The target is a prostaglandin F synthase-like protein from Perciformes.

Target sequence: PNEYLIAGNRAESWAALEELHVQGKLKAIGVSNYTPAHMRELIQSCKIPPAVLQVEFHPRLCQTELRKVCEEYEVCFQAYSSLGKGELVTDSVVLEVSKNCERTPAQVLLRWAVQQGVPVLPKSSNPDRIKDNARLFDFTLSDTDMDRLSALDCEHKYCWDPSEVV

Starting minibinder: GNGVVAIVLTVTDDDGDTITFVIVFTEDGYKLIVIKNDDDDDDDEVEEVLTSDDIIEVLLALVALAEDYDGDAIVIQTA

Structure prediction before any mutation:
Amino acid sequence: PNEYLIAGNRAESWAALEELHVQGKLKAIGVSNYTPAHMRELIQSCKIPPAVLQVEFHPRLCQTELRKVCEEYEVCFQAYSSLGKGELVTDSVVLEVSKNCERTPAQVLLRWAVQQGVPVLPKSSNPDRIKDNARLFDFTLSDTDMDRLSALDCEHKYCWDPSEVV
Amino acid sequence: GNGVVAIVLTVTDDDGDTITFVIVFTEDGYKLIVIKNDDDDDDDEVEEVLTSDDIIEVLLALVALAEDYDGDAIVIQTA
């Protein structure tokens, strides 16, 4: 079935990335949308571990196990879609924290990630959005607010779910 | 099964616009696509560059096209 072709393709293409990295043609190679199982499989078989893992990360998807795997193997964990494709900016807890901190819901969500040491990937190079993202470092969420946001964790993915890839 | 696994490199040109190089897996082979976004984000320019069953050939084409952009970027394989 198609599942076996997909698994073979991941290993084949990673080997090609490793080869070009060894030759000095690719400065760094990494992965995205890998699950804990995908990461363990890669680490056990690879010659060159990924420098980074980029995954969906926000209060409804805290990725606790994946972060542990990345920490164990010294893979840099990076976040995308930290606003849940815009769905999280209307969450009642996010709105309440937003009012308490006098920051936008988007800033709260991005700060939540950054405050845990998780870099957030920009969605756009738009200068206005870049300036808004720079305001992530002039405030701090309280421990209580961090806990309230993280309690939203329900393993909800707004983006494509890679756990169905075999 | 095309499109499930991709290889992506994103760089910024001299004007600050985003250029994304994507290799997708298709029934015809590995396909290198270049996507150019301008500052207003209304339209992306999409160009299909190369299709080959040799992933090294396609990756070398990606490297060659990206050579003119400063290379702190990380090449990403998606699952």

All structures and effects described here were predicted by computation, with the binding interface as the basis for judgment; none was measured.

Round 1 introduced V4Y, L59Y and L60P, and predicted affinity fell sharply. The binder's helical Leu59 had rested on the target's Ala16, Leu17 and Leu20, and its Leu60 on target Leu20 and Lys25, while its loop residue Val4 only grazed target Ile6. The variant could not be placed reliably. Proline disrupts helical hydrogen bonding and tyrosine needs more room than leucine, so either may have spoiled this surface.

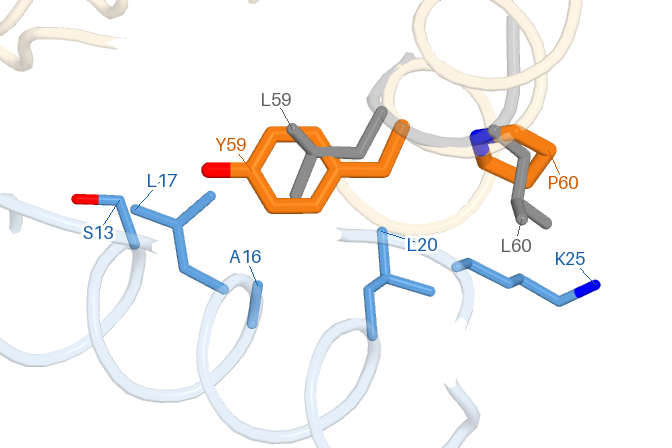
L59Y and L60P laid onto the earlier design's pose, with old side chains in gray, new ones in orange and target residues, including Ala16, Leu17, Leu20 and Lys25, in blue. Each close-up shows one of several predicted models, with close polar atoms joined by dashes; the text goes by what most predictions agree on, which may be fewer bonds.

Round 2, V75Q with I76V, was strongly disfavored by the calculation. Both positions lie in the binder's last strand, where Val75 had formed backbone hydrogen bonds with target Ala28 and Gly30, and Ile76 had covered target Gly30, Val31, Ser32 and Gln54. No dependable complex emerged. A polar side chain beside a shortened one may have left too little hydrophobic support for the strand pairing.

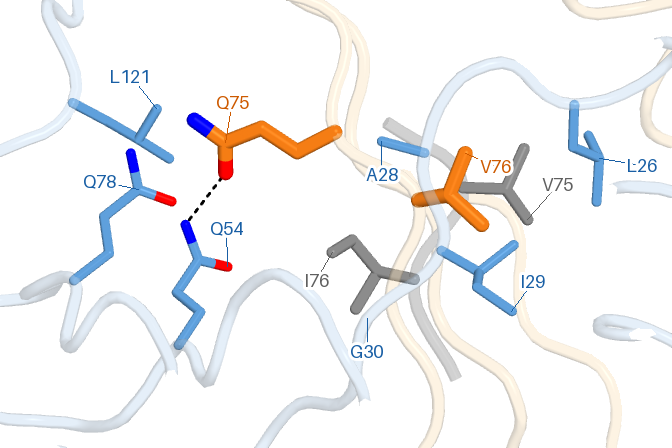
V75Q and I76V with target Leu26, Ala28, Ile29, Gly30 and Gln54.

Round 3 combined G1S, I55L and Q77L and was predicted to boost binding. In the last strand, Gln77 had hydrogen-bonded to target Ser13 and Tyr34 and to the backbone of Arg10 and Trp14. Leu77 gave up those bonds but lay against Ser13 and Trp14 and kept the backbone pairing with target Gly30 and Ser32. In the helix, Leu55 added target Ser13 to the Ala16 contact that isoleucine had made, while the binder's Ser1 only brushed the target. Burying leucine may cost less than stripping water from glutamine, though no swap was isolated. All three were kept in the incumbent, the best design so far.

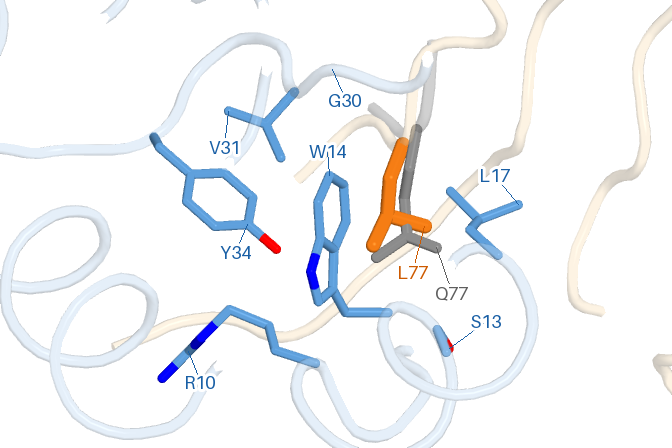
Q77L with target Arg10, Ser13, Trp14, Gly30 and Tyr34.

With N2S, K31R and V75L in round 4, the modelled interaction became much weaker. Binder Leu75 kept its backbone bonds and reached target Leu17 as well as Leu26. However, Ser2 lost the backbone hydrogen bond that Asn2 had made to target Arg10, and Arg31 lost Lys31's salt bridge to target Glu3. The binder's Val24 and Phe25 also left target Leu5 and Ile6. These losses along the target's N-terminal loop may have outweighed the added contact.

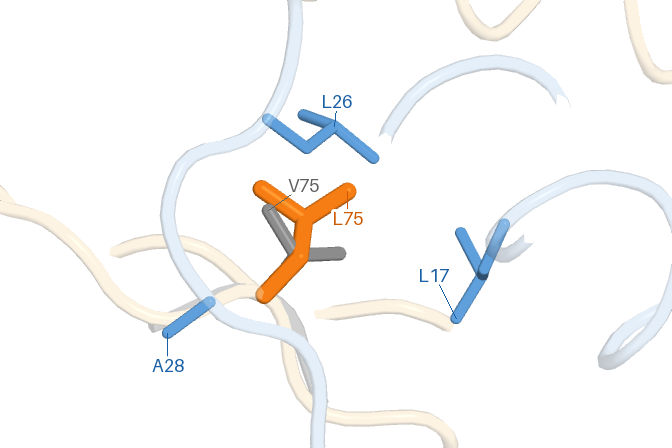
V75L with target Leu17, Leu26 and Ala28.

Round 5 tried T78S and A79N at the binder's C-terminus, and predicted affinity was essentially unchanged. Asn79 retained alanine's contacts and added hydrogen bonds to target Arg10, His38 and the Asn33 backbone. Ser78 had less contact with target Ser32 than threonine had, and binder Asp72 lost its salt bridge to target Lys27. Gains and losses may have cancelled, and neither swap was kept.

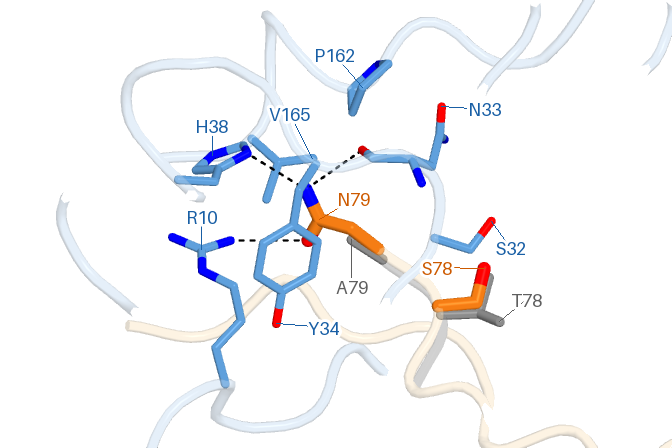
T78S and A79N with target Arg10, Ser32, Asn33, Tyr34 and His38.

D38K, I56M and I76F, in round 6, also left the modelled interaction about as strong as the incumbent's. In the binder's helix, Met56 reached target Glu19 in addition to Ala16 and Leu20, and in its strand, Phe76 extended isoleucine's footprint to target Val52. Binder position 38 had no consistent partner with either charge. The larger side chains seemed to fit, but contacts with target Glu3 and Leu5 were lost elsewhere, and the incumbent stayed.

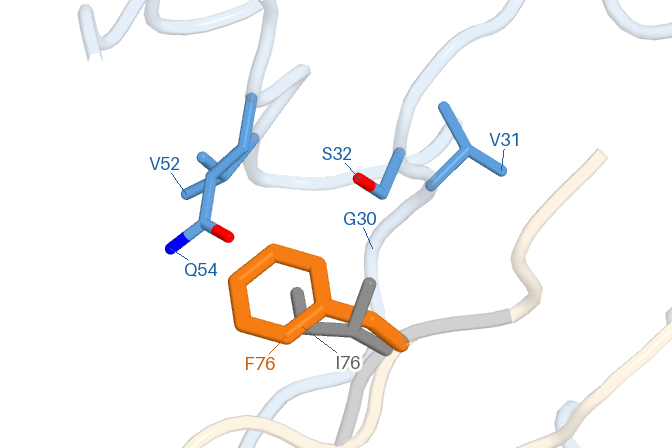
I76F with target Gly30, Val31, Ser32, Val52 and Gln54.

The round 7 variant, carrying K31H and L55F, was predicted to bind far more weakly. Its position on the target was uncertain, so only the old contacts offered clues. Histidine, shorter and usually neutral, was a poor substitute for binder Lys31 in the salt bridge to target Glu3. A rigid ring at binder position 55 may also have been too bulky where leucine had met target Ser13 and Ala16.

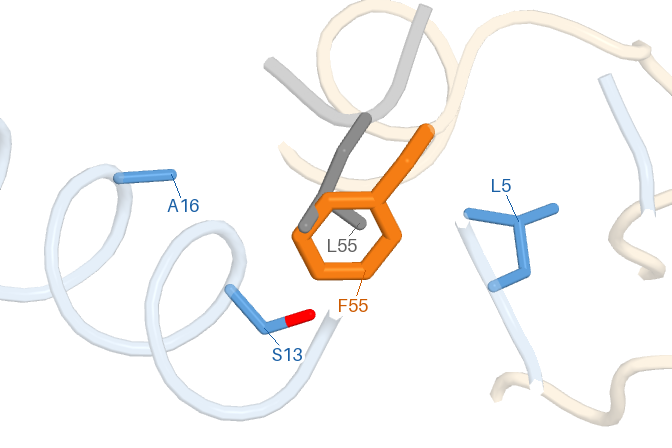
L55F with target Leu5, Ser13 and Ala16.

Round 8 paired V75A with I76F, and predicted affinity decreased. Binder Ala75 still touched target Leu26 and kept its backbone bonds, while Phe76 gained target Val52 but lost Ser32. The salt bridge to target Glu3 disappeared too. Since I76F had been tolerated in round 6, alanine was the likelier cause: it buries less surface than valine and is less suited to a strand.

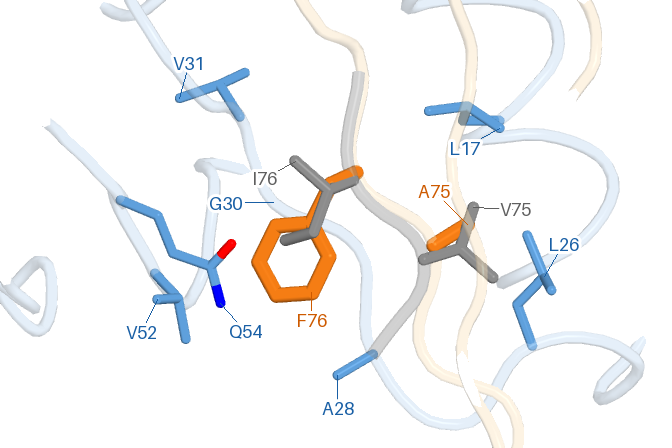
V75A and I76F with target Leu26, Ala28, Gly30, Val52 and Gln54.

In round 9, E27G and L77F were predicted to diminish binding greatly, and no trustworthy arrangement of the complex was found. The binder's loop residue Glu27 had lightly touched target Tyr4 and Ile6, and its Leu77 had sat against target Ser13 and Trp14. Glycine could have loosened the loop, and phenylalanine could have crowded the target's helix.

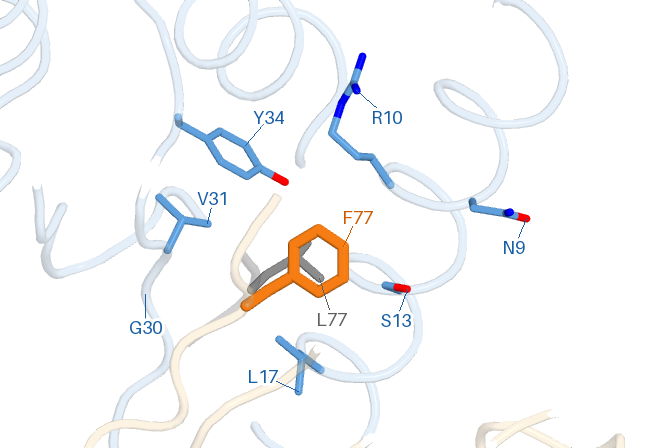
L77F with target Arg10, Ser13, Leu17 and Tyr34.

The calculation heavily disfavored I56F, I76F and L77H in round 10. Binder Phe56 added target Glu19, and Phe76 again traded target Ser32 for Val52. His77 contacted target Arg10, Ser13, Trp14 and Leu17 and hydrogen-bonded to Tyr34. Yet the binder shifted, its Val4 leaving target Gly8 and Arg10 and its Val24 leaving target Leu5. The rings apparently made their local contacts at the expense of the wider fit.

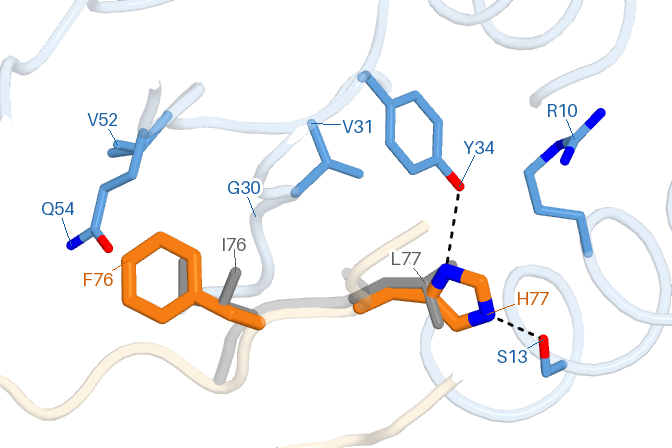
L77H and I76F with target Arg10, Ser13, Tyr34, Val52 and Gln54.

Round 11 made the swaps I56V and A73S, and the modelled interaction weakened. Binder Ile56 had leaned on target Ala16 and Leu20, whereas valine, one carbon shorter, only skimmed them and Glu19. In the binder loop before the last strand, serine at position 73 made only faint contact, as alanine had. Reduced hydrophobic contact between the helices was the simplest explanation.

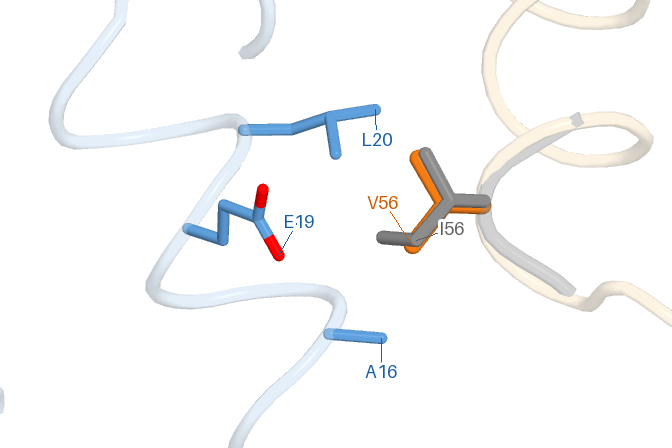
I56V with target Ala16, Glu19 and Leu20.

Predicted affinity dropped steeply with L55I, G71A and I74Y in round 12. Binder Ile55 still met target Ser13 and Ala16, and Ala71 lost glycine's faint contact with target Lys27. In the last strand, Tyr74 retained target Ala28 and Val52 but lost Ile29. The binder moved, giving up contacts with target Leu5, Gly8 and Arg10. Tyrosine's bulk or the loss of a flexible loop glycine could have displaced it.

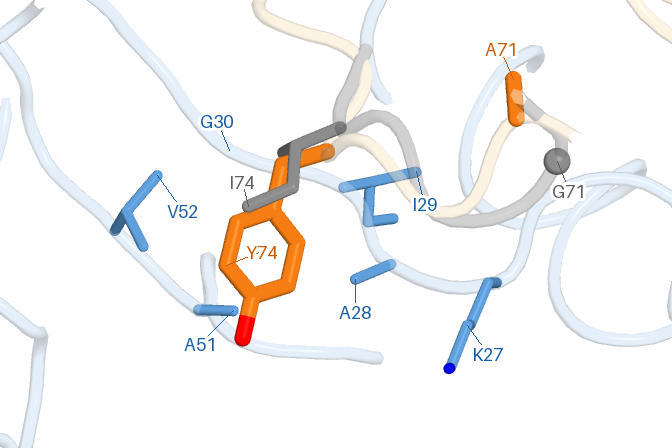
I74Y and G71A with target Lys27, Ala28, Ile29 and Val52.

Round 13, G71N with L77F, gave a design predicted to bind more weakly. Binder Asn71 remained at the fringe of target Lys27. Phe77 kept the backbone pairing and the contact with target Ser13 but exchanged Trp14 for Arg10 and Tyr34. The binder again slid away from target Leu5 and Gly8. Together with rounds 9 and 10, this suggested that a ring fitted position 77 less well than leucine.

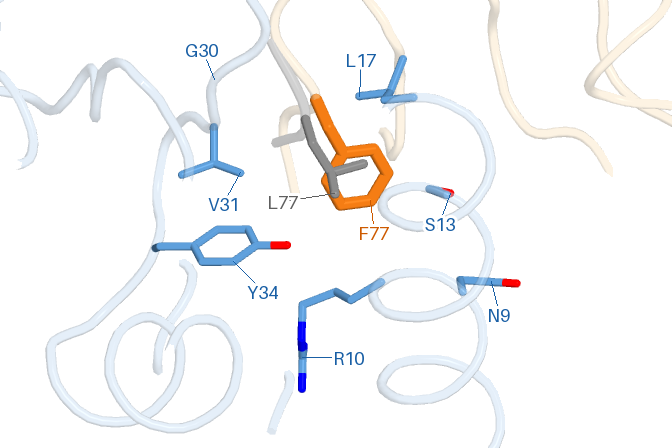
L77F with target Arg10, Ser13, Gly30 and Tyr34.

L59Y and I74E were strongly disfavored by the calculation in round 14, which yielded no reliable binding mode. Glutamate put a charge where binder Ile74 had met the nonpolar target residues Ala28, Ile29 and Val52. Tyrosine, as in round 1, replaced a leucine nestled among target Ala16, Leu17 and Leu20. Either change could have disturbed the hydrophobic contact.

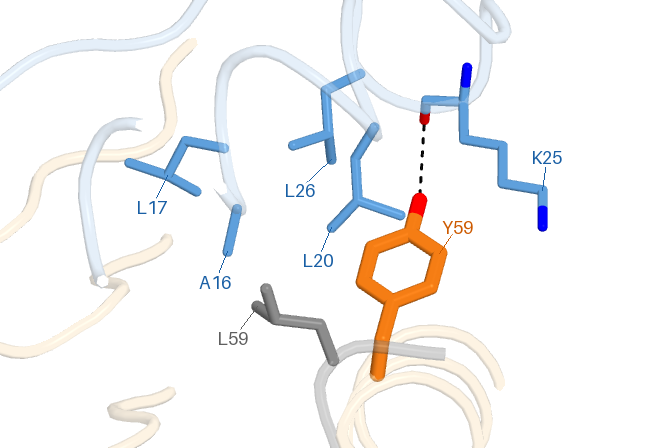
L59Y with target Ala16, Leu17 and Leu20.

Round 15 combined A73L with I76F, and predicted affinity increased. Where binder Ala73 had hardly reached target Ala28, Leu73 lay against target Leu26 and formed a backbone hydrogen bond with Lys27, extending the strand pairing. Phe76 gained target Val52 and lost Ser32, while binder Ile74 withdrew from target Ile29 and Val52. Because I76F had brought no gain in other combinations, Leu73 may have been the main contributor, although it was never tested alone. Both swaps entered the incumbent.

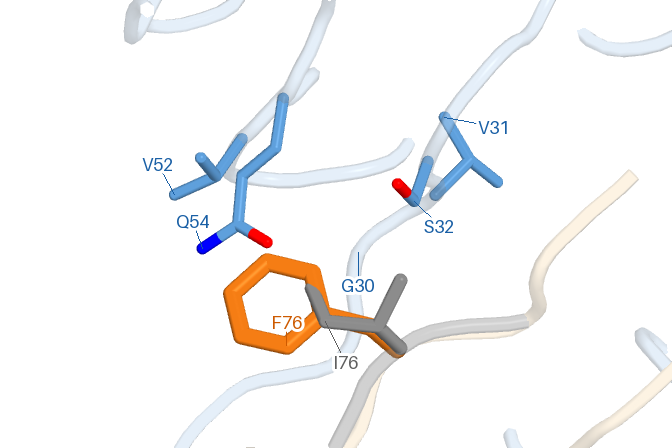
I76F with target Gly30, Val31, Ser32, Val52 and Gln54.

Round 16 introduced F25Q, E27G and D39E, which were predicted to diminish binding severely. In the incumbent, binder Phe25 had paired its backbone with target Ile6 and covered Ile6 and Gly8; glutamine instead hydrogen-bonded to target Asn9. Binder Gly27 lost glutamate's backbone bond and contact with target Tyr4, and Glu39 lost only a marginal contact. Binder Val4 also left target Gly8 and Arg10. Release of the target's N-terminal loop probably explained the decline.

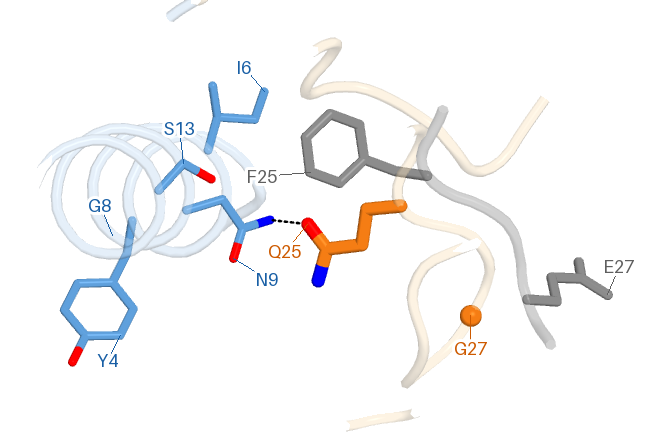
F25Q and E27G with target Tyr4, Ile6, Gly8 and Asn9.

The best design overall came from round 15 and carried G1S, I55L, A73L, I76F and Q77L. It had a confidently modelled interface and was predicted to bind far more tightly than the starting design.

Final sequence: SNGVVAIVLTVTDDDGDTITFVIVFTEDGYKLIVIKNDDDDDDDEVEEVLTSDDLIEVLLALVALAEDYDGDLIVFLTA

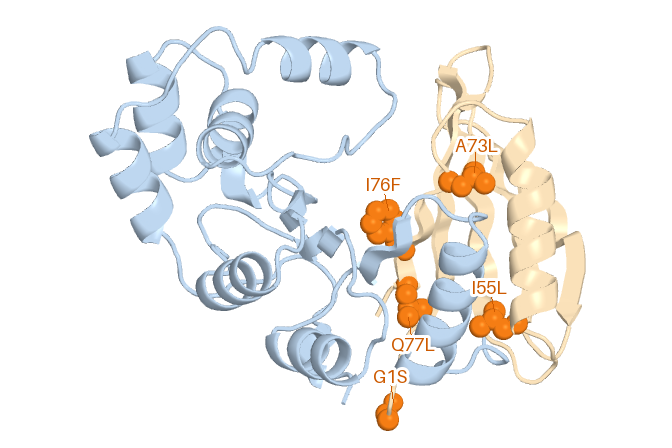
The final complex, with the target in pale blue, the binder in pale orange and side chains that differ from the start as orange spheres.

For this target, the predictions favored a binder strand running from position 73 to 79, paired through its backbone with target Lys27, Ala28, Gly30 and Ser32. Its preferred side chains were mostly hydrophobic: leucine at 73, isoleucine at 74, valine at 75, phenylalanine or isoleucine at 76, and leucine at 77 beside target Ser13 and Trp14. They also favored aliphatic residues on the binder's helix, with leucine at 55, 59 and 60 and isoleucine or methionine at 56, facing target Ala16, Leu17 and Leu20. Binder Val4, Val24, Phe25 and Glu27 held the target's N-terminal loop, and designs that lost much of this hold fared poorly in the calculation.

Since swaps were tested in groups, the cautions are inferences. The predictions argued against rings at binder positions 55, 59, 74 and 77, proline in the helix, polar or charged replacements at 25, 74 and 75, glycine at 27, and shorter side chains at 56 and 75. Extra side-chain hydrogen bonds did not by themselves signal better predicted binding; the favored designs combined well-sized nonpolar side chains with intact backbone pairing.